Designing a minibinder against a DUF370 protein

The target is a DUF370 domain-containing protein from Eubacteriaceae.

Target sequence: MLLHLGEDEMVLLKDIVAIINLEQDYIPKYTQEFLEIVEEKGLIKRISQNPKSFVLTEIDHKFFIYYSPISSSTLLKRMGFIDRLSQEELI

Starting binder: MVEKLFRKLKKLLILIGDPNTSEEEKDKYREEFKRLMKEYKKEVEKQGGERKKELEEQIEVMEGLLKYFYYPENSSDIYVNLESIENQ

The two are predicted to dock like this:
């Protein structure tokens, strides 16, 4: 199952660790520190210049972040829809 | 060893970031993370070459993530994927 993060970018649902809301006036201190660490290590992909969310992934012990122009609430709705389809197949 | 410890560390991070986890449980998970991270660092030291470097970089990422997930100013900003735990 794939989740679209905007433009041509898609990720596997199983690789998603967290989705974080960026639609706020202030980015908390530890969020900034975390993003600085990830950016310093080149573990970020910017899909848009005006991100509304970031999506944290992990594949084979490697964390990676996507800045997405799609809001966290929209991404979560899409994940819920995809997850429901997966459950219906298993049932 | 390295893979098993990593999975435990990842699970703890996800549980700490979950807004449904109580403050008492978050404190417990944070202390457990710190203990397991000491073991993980020892195992990473045994790795060689490029793999060791990659894992050391990811240790810094995980420690930053721990701080962020444990001290969010607004917990409604974080949505963790609990299913990512079950797939490992």

All structures and outcomes here are computed predictions, untested by experiment.

What happens on changing the binder's leucine 65 to phenylalanine and tyrosine 71 to leucine? Leu65 lies against the target's Phe34 and Leu56, and Tyr71 against its Tyr30. Predicted binding is reduced. Phe65 also reaches the target's Phe54 and Ile65, and Leu71 still meets Tyr30, but binder Arg51 and Leu55 leave target His61. The larger ring may shift its helix.

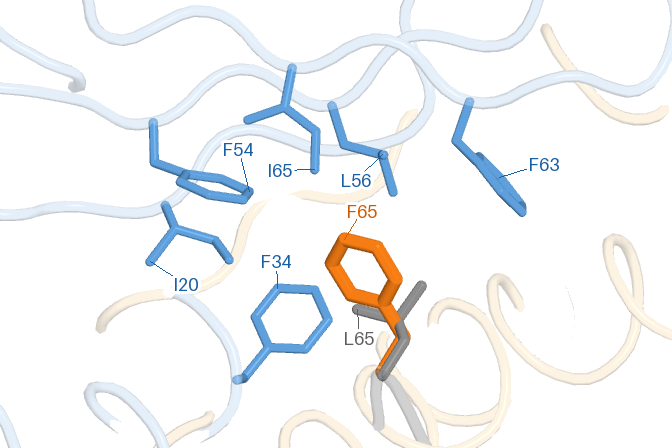
Leucine 65 to phenylalanine near target Phe34 and Leu56, with the old side chain gray, the new one orange and target residues blue. Throughout, dashed lines are the polar contacts of just the one model drawn; the text goes by what most predictions agree on, which may be fewer bonds.

The starting binder remains the working design, so how about valine 61 to glutamine with isoleucine 78 to tryptophan? Val61 rests on the target's Phe34 and Phe63, while Ile78 grazes its Ile19 and Ile20. The pair is predicted to be strongly deleterious, leaving no reliable binding mode. A polar amide may suit the aromatic patch poorly, or tryptophan may not fit.

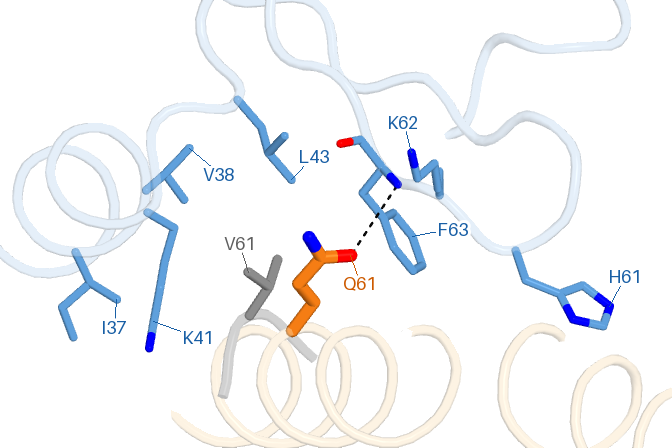
Valine 61 to glutamine, with target Val38, Leu43 and Phe63.

Next, what of lysine 67 to arginine and asparagine 81 to alanine? Lys67 touches the target's Tyr30 and pairs with its Glu33; Asn81 hydrogen-bonds to the backbone of target Leu13 and Ile16. This variant comes out far behind in the prediction. Arg67 loses the salt bridge, and Ala81 keeps only its own backbone's hydrogen bond, to target Val17. Either loss could matter.

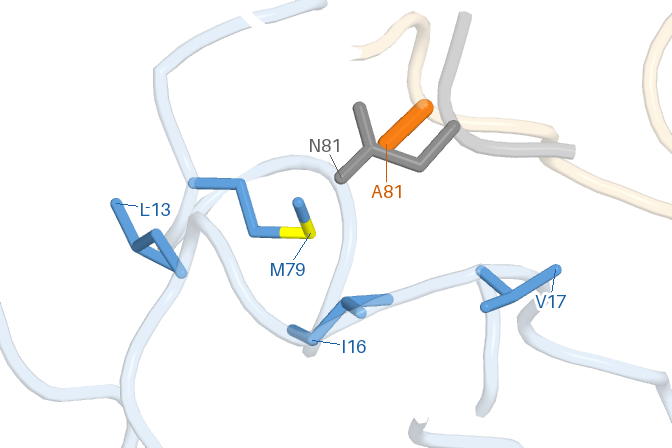
Asparagine 81 to alanine beside target Leu13, Ile16 and Val17.

How does the binder respond to lysine 10 to aspartate and asparagine 87 to serine? Lys10 forms a salt bridge with the target's Glu58, and Asn87 only brushes its Lys14. Predicted binding is sharply reduced, and the complex becomes uncertain. Putting an acid opposite Glu58 is the likelier cause.

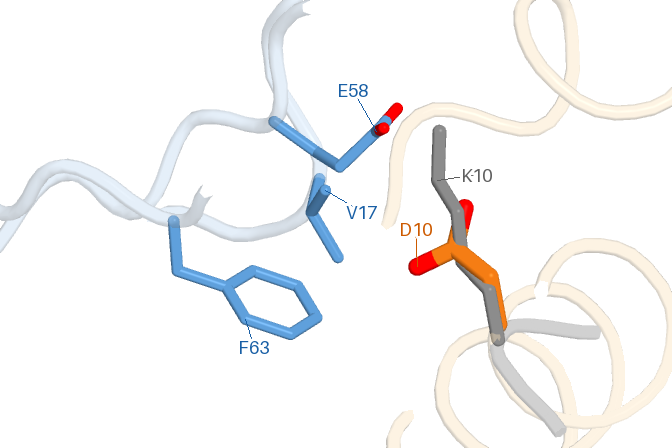
Lysine 10 to aspartate, with target Glu58 and Phe63.

What follows from tyrosine 71 to valine and glutamate 73 to serine? These loop residues touch the target's Tyr30 and Pro28, respectively. The result is expected to be a weaker binder. Val71 stays on Tyr30, but Ser73 makes no lasting contact, so the shorter side chains probably cover this edge less well.

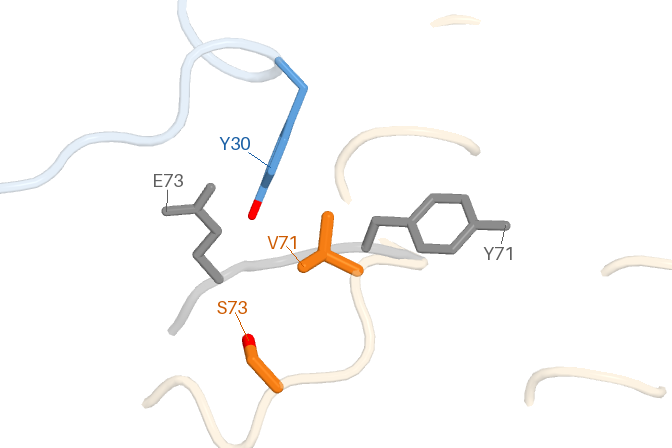
Tyrosine 71 to valine and glutamate 73 to serine near target Tyr30, with the old binder overlaid on the new pose.

And leucine 55 to phenylalanine with isoleucine 78 to glutamate? Leu55 leans on the target's His61, and Ile78 skims its Ile19 and Ile20. The round is predicted to be highly deleterious. The binder docks differently, with Phe55 still on His61 and Glu78 out of contact. A charge may be unwelcome beside those isoleucines.

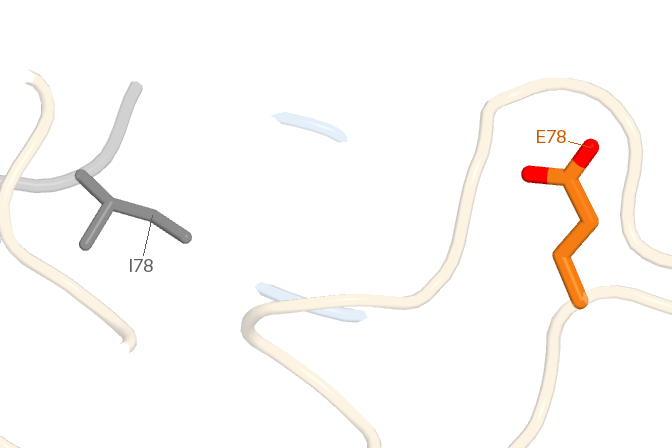
Isoleucine 78 to glutamate, with the old binder overlaid on the new pose and no target residue close enough to draw.

What do glutamate 3 to isoleucine and leucine 55 to arginine do? Both original residues touch the target's His61. The variant falls behind in the prediction. Ile3 keeps that contact, but Arg55 does not, and binder Arg51 loses its hydrogen bond there, which may loosen this end of the interface.

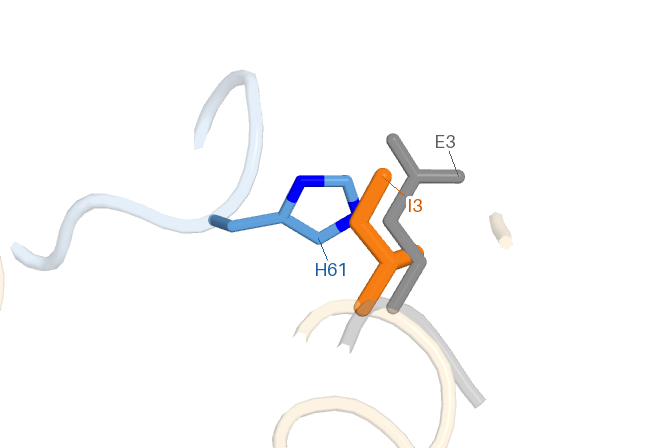
Glutamate 3 to isoleucine beside target His61.

Where do aspartate 77 to proline and asparagine 81 to tyrosine lead? Asp77 hydrogen-bonds to the target's Asn21 and Gln24, and Asn81 to the backbone of its Leu13, Ile16 and Val17. A much weaker binder is expected. The pose shifts and those bonds disappear, with Pro77 meeting target Leu76 and Tyr81 reaching target Met79. These positions flank a binder strand paired with the target's, and proline, lacking a backbone NH, plausibly disrupts that pairing.

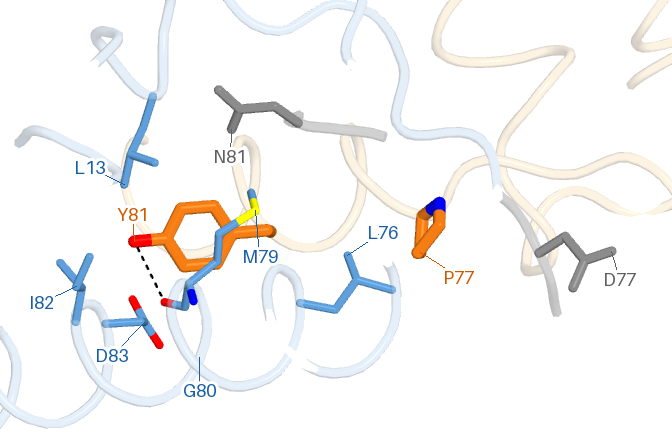
Aspartate 77 to proline and asparagine 81 to tyrosine near target Leu13, Leu76 and Met79, with the old binder overlaid on the new pose.

What if leucine 65 to phenylalanine accompanies tyrosine 68 to histidine? Leu65 touches the target's Phe34 and Leu56, and Tyr68 spans its Ile20, Tyr30, Thr31 and Phe34. Predicted binding is reduced. Phe65 spreads to further hydrophobic residues, while His68 retains only Thr31, with a hydrogen bond. Losing contact with the two target rings may outweigh that gain.

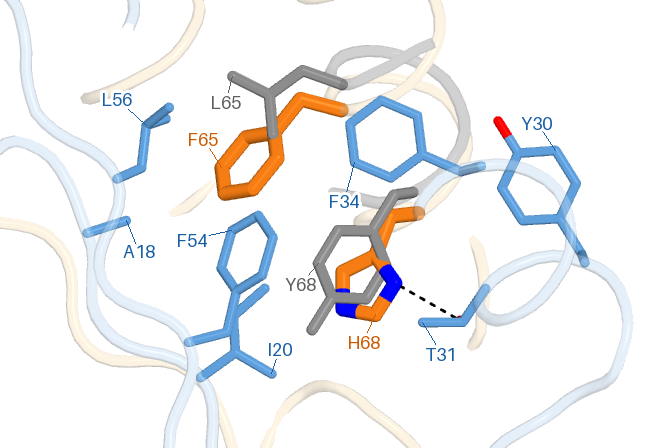
Leucine 65 to phenylalanine and tyrosine 68 to histidine among target Tyr30, Thr31 and Phe34.

How about tyrosine 68 to valine and tyrosine 79 to histidine? Tyr68 covers that same patch, while Tyr79 touches the target's Leu76 and pairs backbones with its Ile19. The combination is predicted to be beneficial and becomes the working design. Val68 holds Tyr30 and Phe34, His79 preserves its predecessor's contacts, and binder Phe69 gains target Ala18. A compact hydrophobe may let the helix settle better, though neither substitution is tested alone.

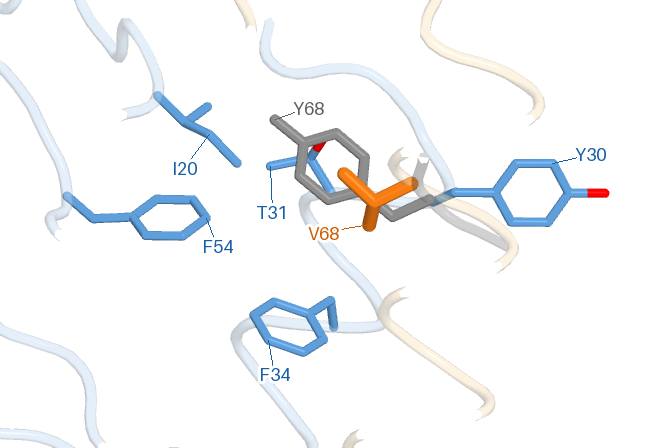
Tyrosine 68 to valine near target Tyr30 and Phe34.

What comes of glutamate 3 to leucine and valine 61 to methionine? Glu3 touches the target's His61, and Val61 its Phe34, Val38 and Phe63. Predicted binding is essentially unchanged, so the working design stays. Leu3 and Met61 keep those contacts, and Met61 adds target Leu43, suggesting room for a longer, flexible hydrophobe.

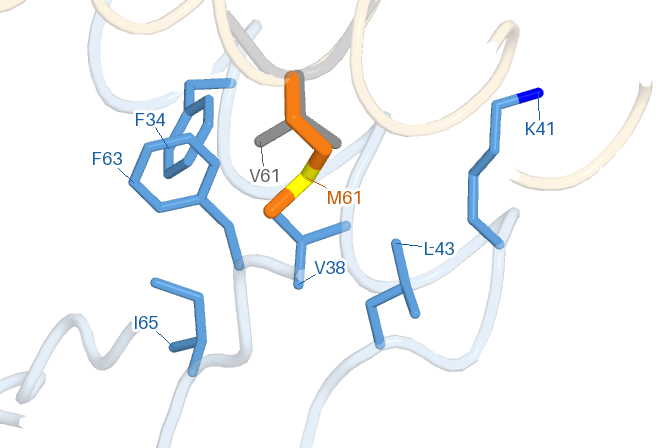
Valine 61 to methionine among target Phe34, Val38, Leu43 and Phe63.

What about lysine 28 to glutamate with serine 84 to asparagine? Lys28 has no stable target contact, and Ser84 lightly touches the target's Lys14, Ile16 and Val17. This variant comes out ahead in the prediction and is carried forward. Asn84 hydrogen-bonds to the backbone of Lys14 and Ile16, probably securing the end of the paired strand. Glu28 stays out of contact, though it could help indirectly.

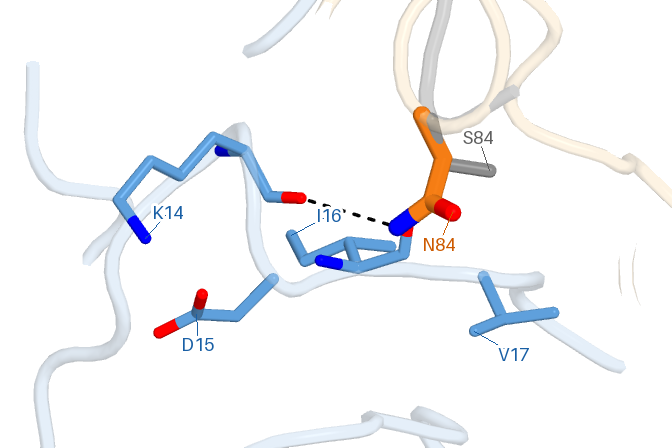
Serine 84 to asparagine beside target Lys14 and Ile16.

What is the effect of glycine 64 to aspartate and glutamate 73 to methionine? Gly64 just grazes the target's Phe34 and Ile37, and Glu73 touches its Pro28. The prediction is for a weaker binder. Met73 keeps Pro28, while Asp64 presses against Phe34 and Ile37 and hydrogen-bonds to the Phe34 backbone. Burying an acid there may cost more than the bond returns.

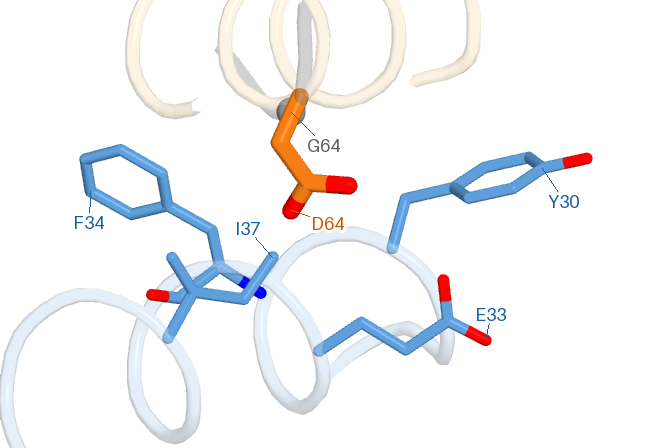
Glycine 64 to aspartate near target Phe34 and Ile37.

How does leucine 65 to phenylalanine fare alongside asparagine 84 to aspartate? Leu65 sits on the target's Phe34 and Leu56, and Asn84 bonds to the backbone of its Lys14 and Ile16. Predicted binding drops steeply. Phe65 adds target Phe63, but Asp84 loses its hydrogen bonds, probably because a carboxylate cannot donate to backbone carbonyls. Phe65, now in a third unfavorable pair, may share the blame.

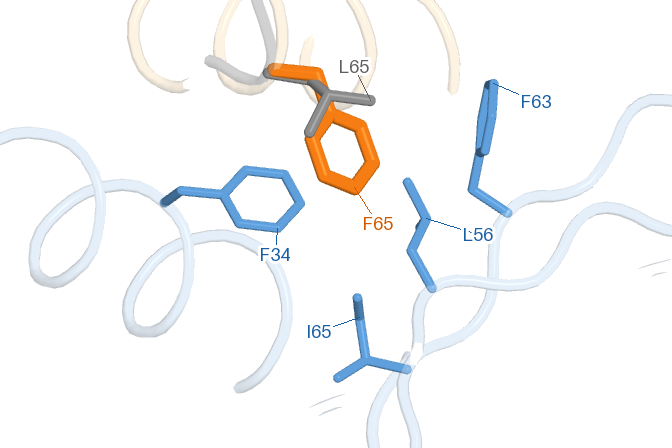
Leucine 65 to phenylalanine among target Phe34, Leu56 and Phe63.

And isoleucine 14 to tryptophan with aspartate 77 to serine? Ile14 touches the target's Val17, and Asp77 grips its Asn21 through both backbone and side chain. These substitutions are predicted to be strongly deleterious. Trp14 loses contact and Ser77 keeps only the backbone bond, so both ends of the strand pairing may lose support.

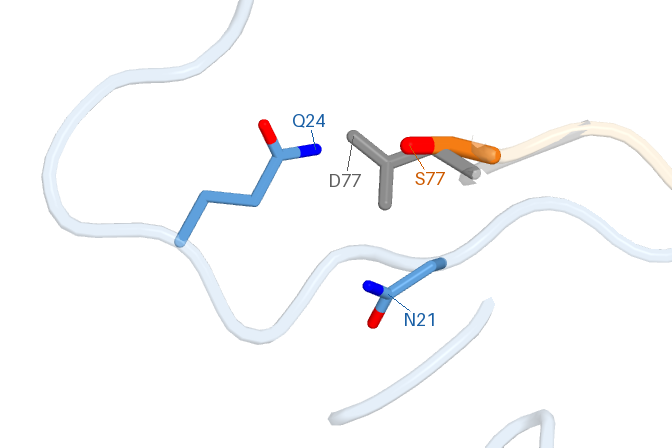
Aspartate 77 to serine near target Asn21 and Gln24.

What happens with aspartate 77 to threonine and asparagine 81 to alanine? The original side chains hydrogen-bond to the target's Asn21 and to its Leu13 and Ile16 backbone, respectively. The design comes out behind in the prediction. Both positions keep their backbone pairing but lose their side-chain bonds, suggesting that pairing alone gives a looser hold.

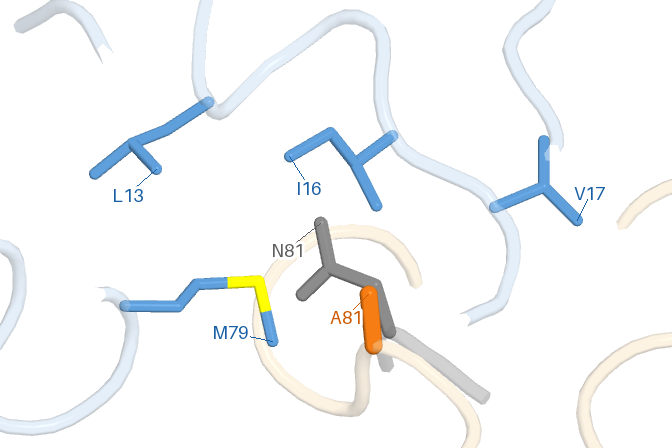
Asparagine 81 to alanine, with target Leu13, Ile16 and Met79.

What of glutamate 3 to serine and valine 80 to tyrosine? Glu3 lies on the target's His61, and Val80 skims its Val17 and Ala18. Predicted binding is reduced. Ser3 hydrogen-bonds to His61 and Tyr80 remains marginal, so the contacts offer no clear explanation.

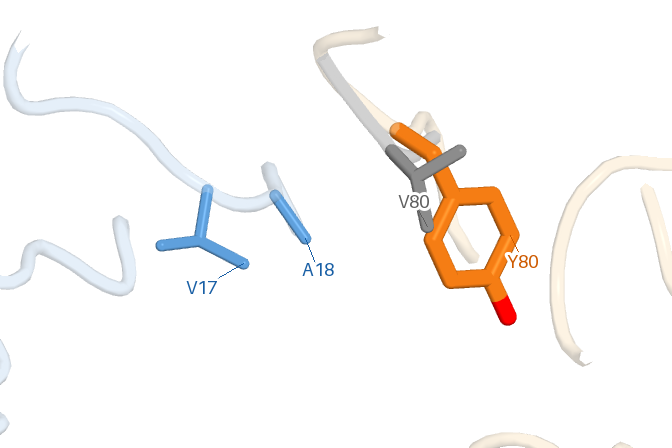
Valine 80 to tyrosine near target Val17 and Ala18.

How do valine 68 to glutamate and histidine 79 to aspartate play out? Val68 sits against the target's Tyr30 and Phe34, and His79 touches its Leu76 while pairing with Ile19. A far weaker binder is expected, with no trustworthy pose. Acids are probably costly to bury against these largely nonpolar surfaces.

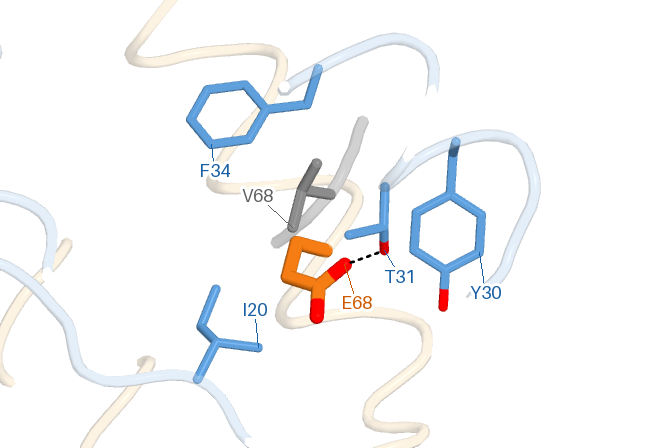
Valine 68 to glutamate, with target Ile20, Tyr30 and Phe34.

What about arginine 7 to lysine and glutamate 83 to glycine? Arg7 brushes the target's His61, and binder Glu83 sits near the like-charged target Asp83. The round is predicted to be neutral and is not kept. Neither new residue makes lasting contact, so the apparent repulsion may matter little.

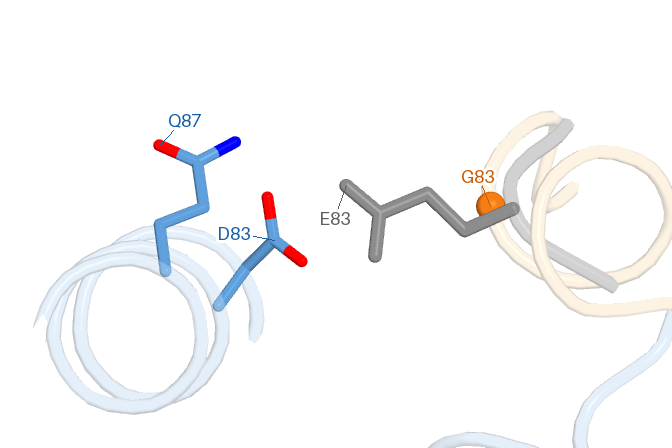
Glutamate 83 to glycine near target Asp83 and Gln87.

The best design in the prediction carries lysine 28 to glutamate, tyrosine 68 to valine, tyrosine 79 to histidine and serine 84 to asparagine, and its modelled interface is confident.

Final binder: MVEKLFRKLKKLLILIGDPNTSEEEKDEYREEFKRLMKEYKKEVEKQGGERKKELEEQIEVMEGLLKVFYYPENSSDIHVNLENIENQ

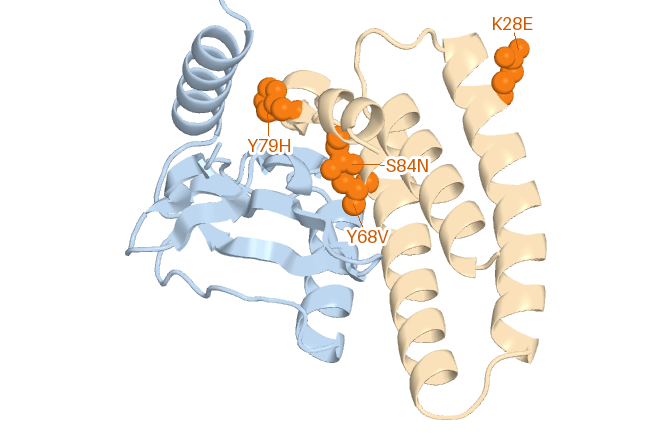
The final complex, with the target pale blue, the binder pale orange and the substituted side chains as orange spheres.

Every round changes two positions, so lessons about single residues are inferences. The predictions favor a binder strand paired with the target's Val17, Ile19 and Asn21, with His79 at its center. Binder Asp77 secures one end, and at the other Asn81 and Asn84 hydrogen-bond to the target backbone at Leu13, Lys14 and Ile16.

They also favor modest hydrophobes along the helix facing the target's Tyr30, Phe34, Leu56 and Phe63: valine or methionine at binder position 61, leucine at 65 and valine at 68. Binder Lys10 supplies a positive charge opposite target Glu58. They argue against acids at binder positions 10, 64, 68, 78, 79 and 84, phenylalanine at 65, and replacing the hydrogen-bonding side chains at 77 and 81.